Variants of a minibinder against an ABM domain-containing protein

The target is a bacterial ABM domain-containing protein: MILRGTTADFRGVELAFFRLKNDVSEAQLLAFSERVDNMFLANQEGLLARFLLRGNAGHYADVTFATTQTRAEEICQLWLSHVAAKAYLTLLDECSVDMSFWTRIG

The starting minibinder is: NPKESAKALILKIIYFIAKNRLLREGKKYTKEEFREALFEHIKEAVKNEPDITEEDIREAFDYQMAQ

A model of the two together, with the target as the first chain:
Amino acid sequence: MILRGTTADFRGVELAFFRLKNDVSEAQLLAFSERVDNMFLANQEGLLARFLLRGNAGHYADVTFATTQTRAEEICQLWLSHVAAKAYLTLLDECSVDMSFWTRIG
Amino acid sequence: NPKESAKALILKIIYFIAKNRLLREGKKYTKEEFREALFEHIKEAVKNEPDITEEDIREAFDYQMAQ
């Protein structure tokens, strides 16, 4: 989890929805997610908050709040070149992944 | 085959980022112009990935466009 004191200032959101691969447990997801937080996301300027969520029927959400929508997009691009972040991605059922980017209006 | 899974997901994520960037530009595209612009954005985004070939990009792109 990332949660900065200025989180209320967020203007950008990334929503990622997914299922896990058959062999992957929620405990593995949490462990890899913690490494992503510590090794990659903690260093990303303009990332204000990040939450990993459990839904119904084996669905999950990874939600990030950034200073701007453009910054959320940039962080997502940088995710693809970081070792810990790429390792996290290997846990996801790629066919199930759905991503979107949003700007706050209220 | 974890390497093929990771490659497919990387290309899917790049597809979403590129698509979002093109839609934000507000430029009016024909279907074919949009497809072409999107494909070029993906190629540029992975140009430094040694394990991703143009064939990989084309396969992932065609899959996403069929959704």

All structures and binding effects described here are computed predictions rather than measurements.

The likely effect of p.Leu9Tyr, p.Ile13Leu and p.Ile17Val on the starting binder is that binding gets weaker. All three sit on its first helix: Leu9 contacts the target's Leu89, Leu92, Glu94 and Val97, Ile13 meets Leu80, Leu89 and Met99, and Ile17 lies against Cys76, Gln77 and Phe101. The variant has no reliable modelled pose, so a poorer fit to this largely hydrophobic surface is only an inference. The start remains the parent sequence, the best design so far, on which each variant is built.

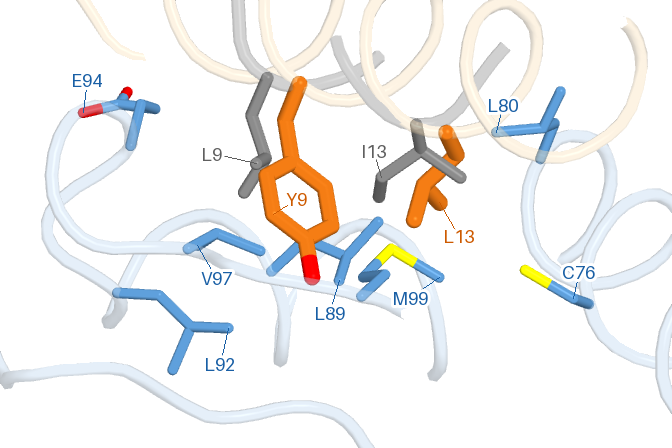
Binder replacements p.Leu9Tyr and p.Ile13Leu, with old side chains gray, new ones orange, and target residues including Leu80, Leu89, Val97 and Met99 blue. Here and below, any dashes link polar atoms that lie close in one sampled model; a bond that most other predictions lack is treated as absent in the text.

Swapped into the parent sequence, p.Phe16Tyr is predicted to make little difference to binding. Phenylalanine rests against the target's Asp98 and Met99, while tyrosine keeps only the Met99 contact. The added hydroxyl brings no evident benefit, and the replacement is not kept.

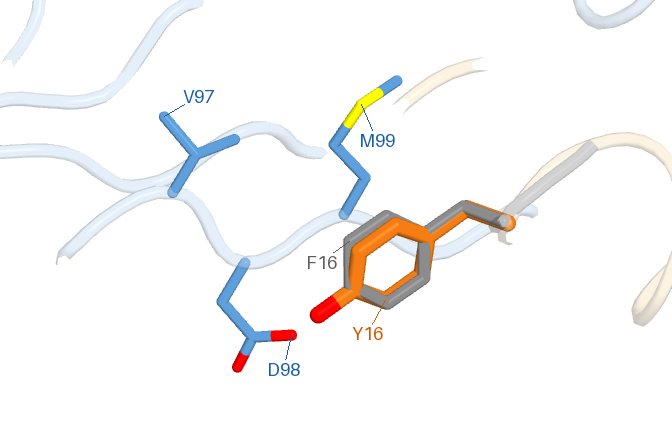
The p.Phe16Tyr replacement beside target Val97, Asp98 and Met99.

With p.Lys12Tyr, p.Ile13Leu and p.Arg24Gln in place, the binder is expected to underperform the parent sequence. Its Lys12 normally donates hydrogen bonds to the target backbone at Glu94, Cys95 and Val97, and its Arg24 forms a salt bridge with target Glu73. Losing both charges could explain the result, but so could reshaping the hydrophobic side chain at 13, and the variant cannot be placed with confidence.

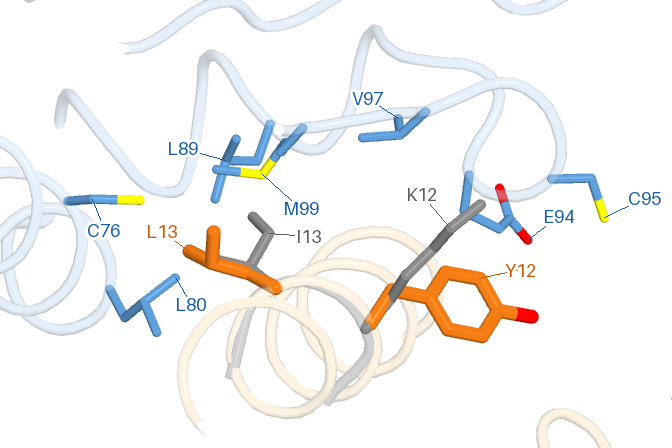
The p.Ile13Leu and p.Lys12Tyr replacements laid onto the parent's pose, near target Leu80, Glu94, Cys95 and Val97.

Together, p.Phe16Leu, p.Arg24Asn and p.Tyr63Ile probably leave the binder holding the target less tightly. They remove the ring against target Asp98 and Met99 and the charge paired with Glu73. The binder's Tyr63, on the third helix, has no steady target contact, which makes the first two replacements the likelier causes, although the new pose is uncertain.

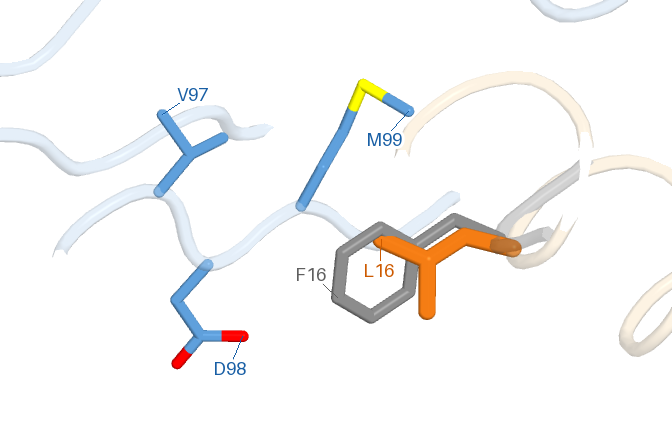
The p.Phe16Leu replacement beside target Val97, Asp98 and Met99.

Introducing p.Ile14Leu leaves the predicted affinity about unchanged. Either isomer supplies a hydrophobic contact with target Leu80. The binder's Arg21 also gains a hydrogen bond to target Gln77, without a clear payoff, so the parent sequence stands.

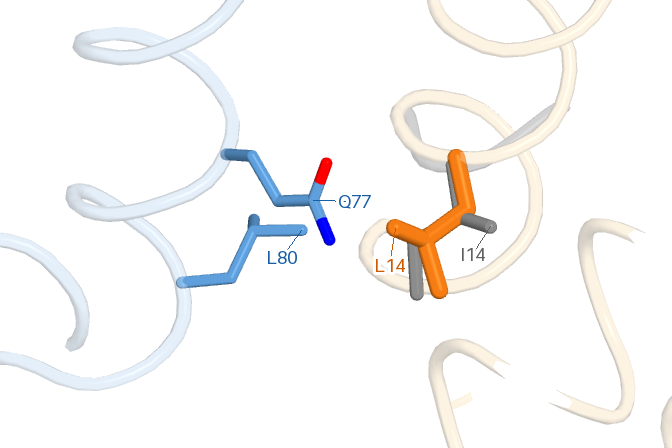
The p.Ile14Leu replacement with target Gln77 and Leu80.

In the modelled complex, p.Lys12Glu is an affinity-reducing change. Lysine's ammonium group suits the backbone carbonyls of target Glu94, Cys95 and Val97, where a helix gives way to a loop. Glutamate cannot donate those hydrogen bonds and may be repelled by Glu94. No dependable pose emerges, but this single replacement shows that the position matters.

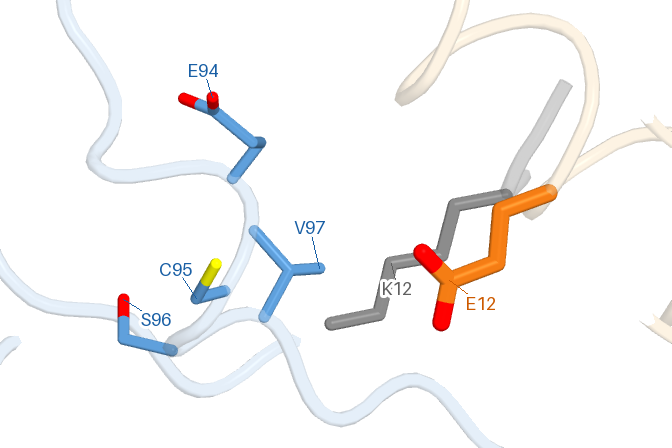
The p.Lys12Glu replacement with target Glu94, Cys95, Ser96 and Val97.

The expected effect of p.Ser5Ala, p.Ile13Glu and p.Asn20Ile is weaker binding. The binder gives up the groups that hydrogen-bond to target Glu94 from position 5 and to Gln69 and Glu73 from position 20. A charge at 13, facing target Leu80, Leu89 and Met99, looks especially costly, though the replacements are not separated and the bound arrangement is unresolved.

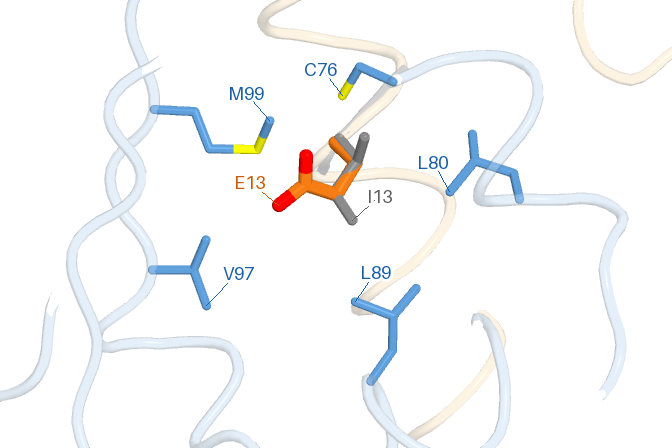
The p.Ile13Glu replacement laid onto the parent's pose, near target Leu80, Leu89 and Met99.

Placed in the parent sequence, p.Ile17Ser, p.Asn20Val and p.Tyr63Phe impair predicted binding. A small, polar serine presumably cannot cover target Cys76 and Phe101 as isoleucine does, and valine lacks asparagine's hydrogen-bonding amide. Without a trustworthy pose, these remain chemical arguments, and an indirect effect from binder position 63 is not excluded.

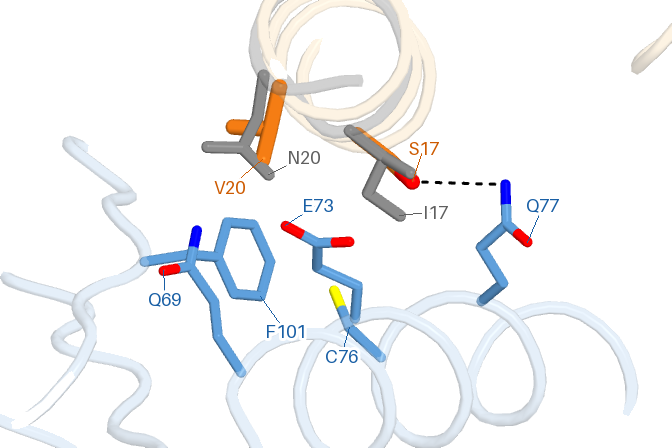
The p.Ile17Ser and p.Asn20Val replacements with target Gln69, Glu73, Cys76, Gln77 and Phe101.

With p.Asn20Tyr in place, the binder is predicted to outbind the parent sequence by a wide margin. Asparagine hydrogen-bonds to target Gln69 and Glu73 and touches Phe101. Tyrosine gives up those bonds and lies against Ser100 and Phe101 on the target's strand. A broad ring against this surface seems worth more than polar bonds that must compete with water. This variant becomes the parent sequence.

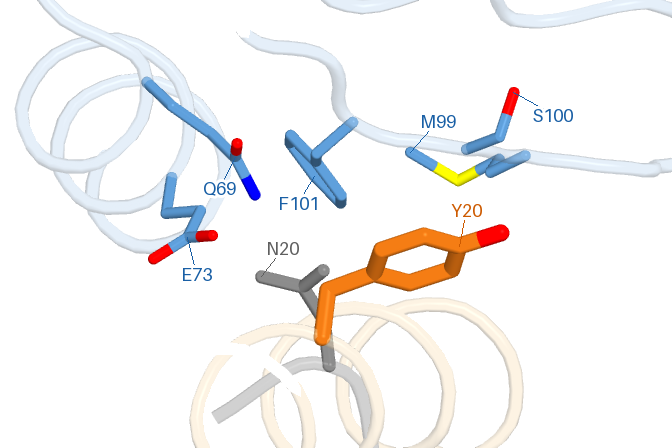
The p.Asn20Tyr replacement with target Gln69, Glu73, Ser100 and Phe101.

Combining p.Ala8Tyr, p.Ile10Lys and p.Ile14Leu is expected to leave the binder gripping the target more tightly. Tyr8 reaches target Glu94, where alanine had no lasting contact. Lys10 preserves the contact with target Leu80, presumably through its aliphatic stem, and Leu14 touches Gln77 as well as Leu80. Since p.Ile14Leu alone was neutral earlier, the gain may come from the other two or from the combination. All three are carried forward.

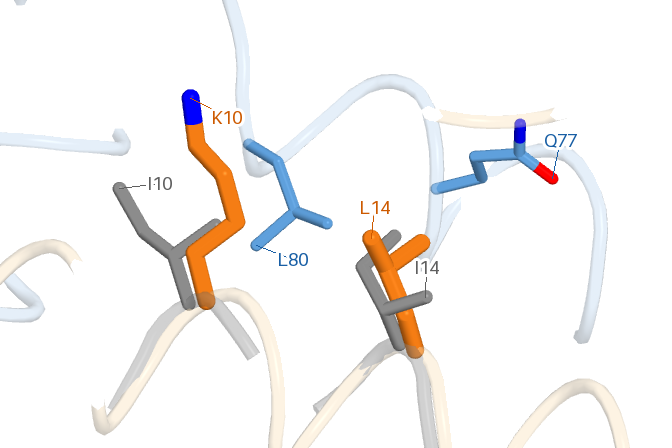
The p.Ile14Leu and p.Ile10Lys replacements beside target Gln77 and Leu80.

The combination of p.Lys12Ala, p.Phe16Leu and p.Tyr20Leu is computed to be strongly affinity-reducing. It strips away the lysine's bonds to the target backbone and both rings lying along the target strand from Asp98 to Phe101. The variant finds no convincing pose, but the loss agrees with the single replacements at binder positions 12 and 20.

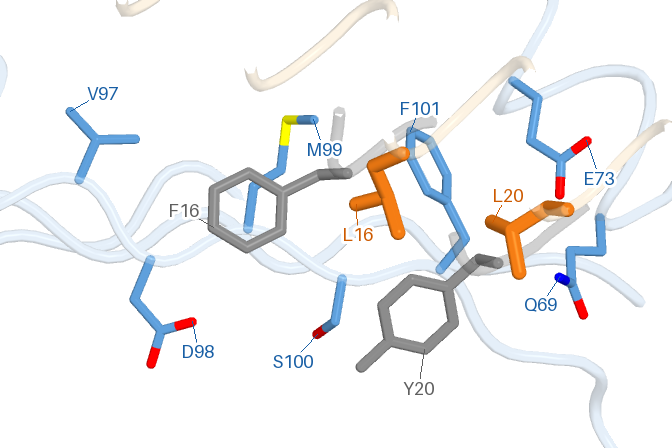
The p.Tyr20Leu and p.Phe16Leu replacements along target Asp98, Met99, Ser100 and Phe101.

The likely effect of p.Lys12Glu, p.Ile13Val and p.Leu14Val is that binding gets much weaker. The charge reversal was already unfavorable alone. The shorter valines may add to the damage by drawing back from the surface around target Leu80, although the modelled placement is too uncertain to confirm this.

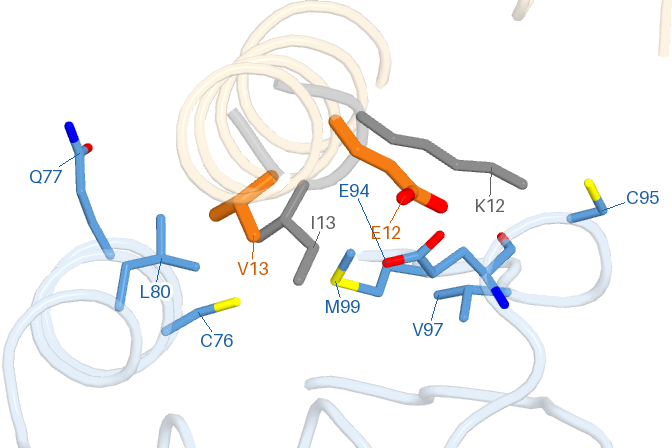
The p.Ile13Val and p.Lys12Glu replacements near target Leu80, Glu94, Val97 and Met99.

Swapped into the parent sequence, p.Ile17Tyr severely impairs predicted binding. Isoleucine fits against target Cys76, Gln77 and Phe101. Tyrosine instead contacts Glu73 and hydrogen-bonds to Gln77, abandoning Cys76 and Phe101, while the binder's Arg21 loses its salt bridge to Glu73. The ring seems too large for the site, and even a further hydrogen bond from binder Ser5 to target Glu94 does not compensate.

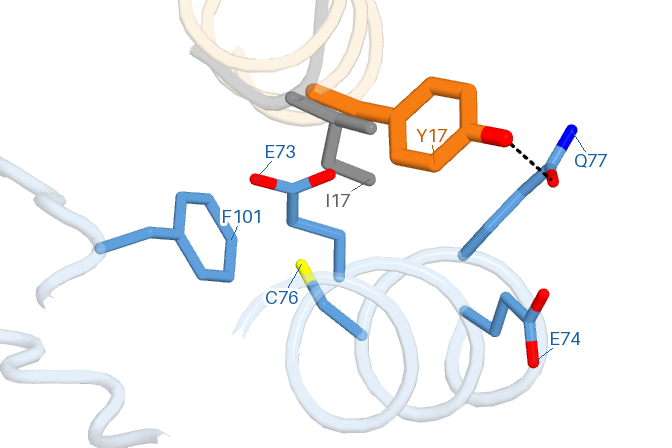
The p.Ile17Tyr replacement with target Glu73, Cys76, Gln77 and Phe101.

With p.Phe16Tyr tried in this newer background, the binder appears to match the parent sequence in predicted affinity. The ring keeps its contacts with target Asp98 and Met99 and adds a hydrogen bond to Asp98. That bond may simply replace one to water, and the parent sequence stays as it is.

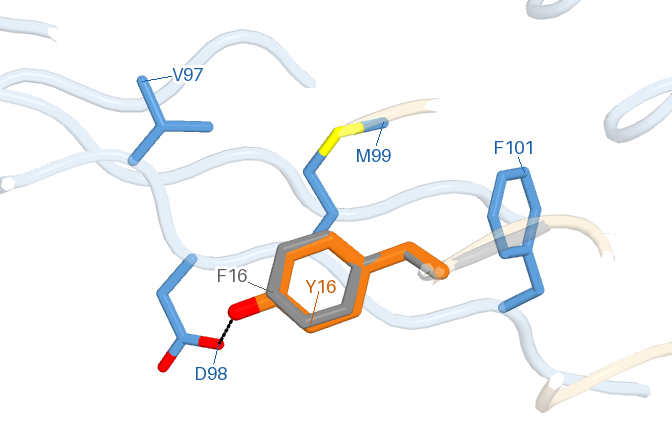
The p.Phe16Tyr replacement near target Asp98, Met99 and Phe101.

Together, p.Phe16Tyr, p.Arg21Lys and p.Phe61Ile are predicted to tighten binding. Tyr16 retains the contacts with target Asp98 and Met99. Lys21 keeps the salt bridge to target Glu73 but drops arginine's hydrogen bond to Gln77, and position 61, on the binder's third helix, has no consistent target contact before or after. These contacts do not explain the gain, and p.Phe16Tyr alone was neutral. All three enter the parent sequence.

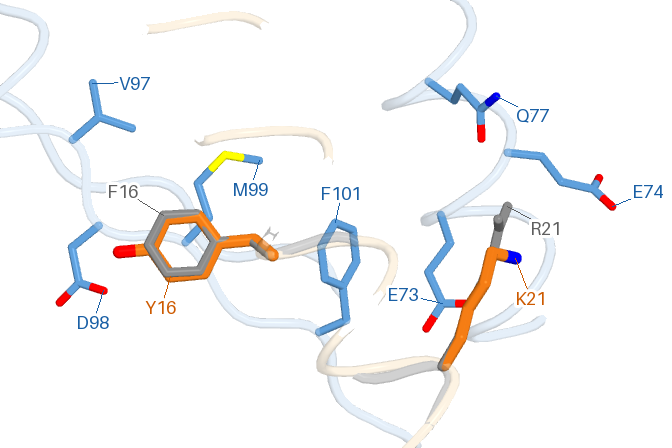
The p.Phe16Tyr and p.Arg21Lys replacements with target Glu73, Gln77, Asp98 and Met99.

Introducing p.Ser5His, p.Tyr16Arg and p.Lys21Tyr sharply decreases computed affinity. His5 leans on target Glu94, and Arg16 forms a salt bridge with Asp98 and a hydrogen bond to the Met99 backbone. However, Tyr21 loses the link to target Glu73, and the binder's Lys12 and Arg24 no longer pack against Val97 and Gln69, respectively. Those losses, perhaps with that of the ring at 16, seem to outweigh the new contacts.

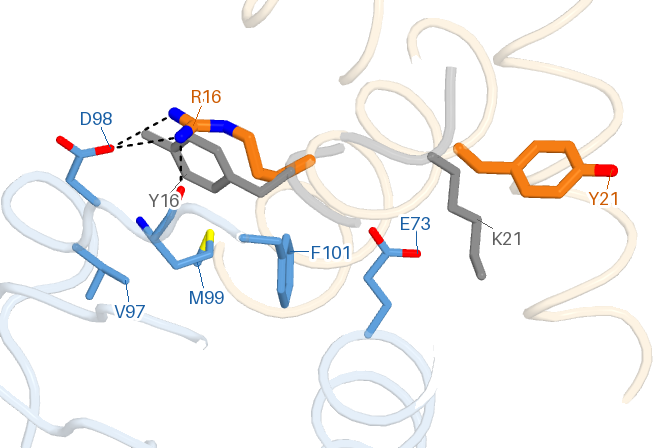
The p.Tyr16Arg and p.Lys21Tyr replacements with target Glu73, Asp98 and Met99.

For the modelled complex, p.Ser5Thr, p.Tyr8Phe and p.Leu14Ser amount to an affinity-reducing change. Thr5 and Phe8 both contact target Glu94, but Ser14 only grazes Leu80, where leucine met both Gln77 and Leu80. The binder's Lys21 also loses its salt bridge to target Glu73, while its Tyr16 gains a hydrogen bond to Asp98. Thinner packing and the missing bridge are plausible causes.

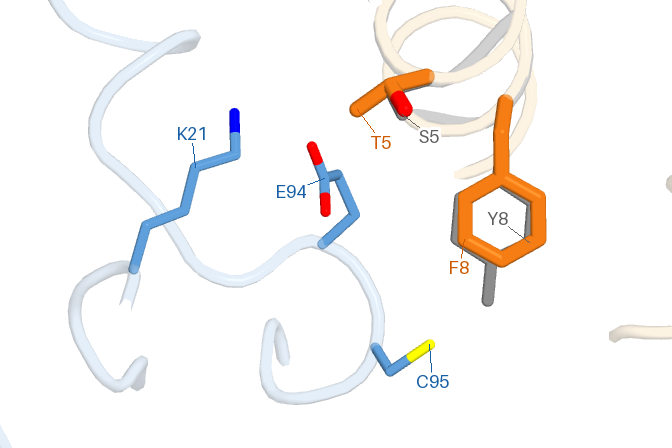
The p.Tyr8Phe and p.Ser5Thr replacements beside the target's own Lys21, Glu94 and Cys95.

The expected effect of p.Tyr20Phe, p.Arg24Lys and p.Ala45Leu is that binding gets neither clearly stronger nor weaker. Phe20 keeps the contacts with target Ser100 and Phe101, suggesting that the ring matters more than the hydroxyl. Arg24 touches target Gln69, hydrogen-bonds to Thr70 and pairs with Glu73, whereas Lys24 merely brushes Gln69, Thr70 and Thr103. Position 45, on the binder's second helix, skims target Gln77 either way, and binder Leu14 loses its contact there. The contacts leave unclear why these losses cost so little, and the variant is not kept.

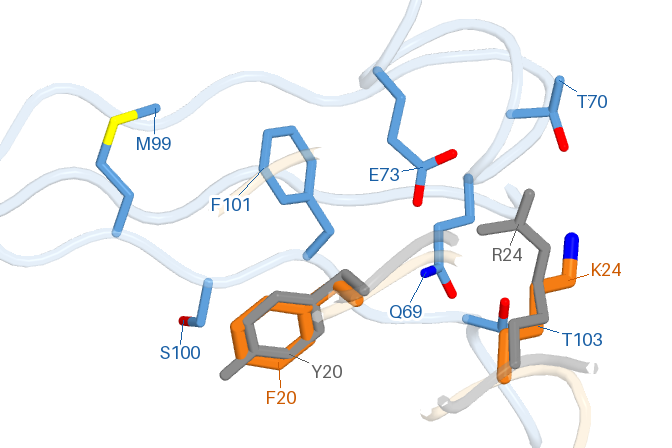
The p.Tyr20Phe and p.Arg24Lys replacements with target Gln69, Thr70, Glu73, Ser100 and Phe101.

The best design overall carries p.Ala8Tyr, p.Ile10Lys, p.Ile14Leu, p.Phe16Tyr, p.Asn20Tyr, p.Arg21Lys and p.Phe61Ile. Its interface is confidently modelled, and it is predicted to bind far better than the start.

Its sequence is: NPKESAKYLKLKILYYIAKYKLLREGKKYTKEEFREALFEHIKEAVKNEPDITEEDIREAIDYQMAQ

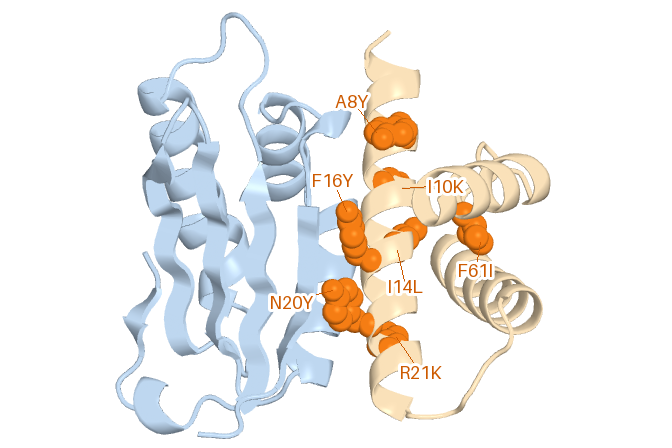
The whole final complex, with the target pale blue, the binder pale orange, and side chains that differ from the start as orange spheres.

The predictions favor a binder whose first helix carries the interface. At its center, aliphatic Leu9, Ile13, Leu14 and Ile17 cover the target's Cys76, Leu80, Leu89, Val97, Met99 and Phe101, with isoleucine also tolerated at 14. Along the target strand from Asp98 to Phe101, binder positions 16 and 20 prefer aromatic rings. Tyrosine at 20 gives the clearest single gain, and phenylalanine appears acceptable at either position. Tyr8, against target Glu94, belongs to a favorable combination, though its own share is unknown.

Positive side chains flank this core. The binder's Lys12 bonds to the target backbone at Glu94, Cys95 and Val97, while its Lys21 and Arg24 pair with target Glu73, although the Arg24 bridge is lost in one variant at no net cost.

The predictions argue most directly against glutamate at 12 and a bulky tyrosine at 17. Combined replacements also caution against small or polar side chains at 13, 14 and 17, against removing the rings at 16 and 20, and against losing the charge at 21. Extra hydrogen bonds do not, in these models, make up for disrupted packing.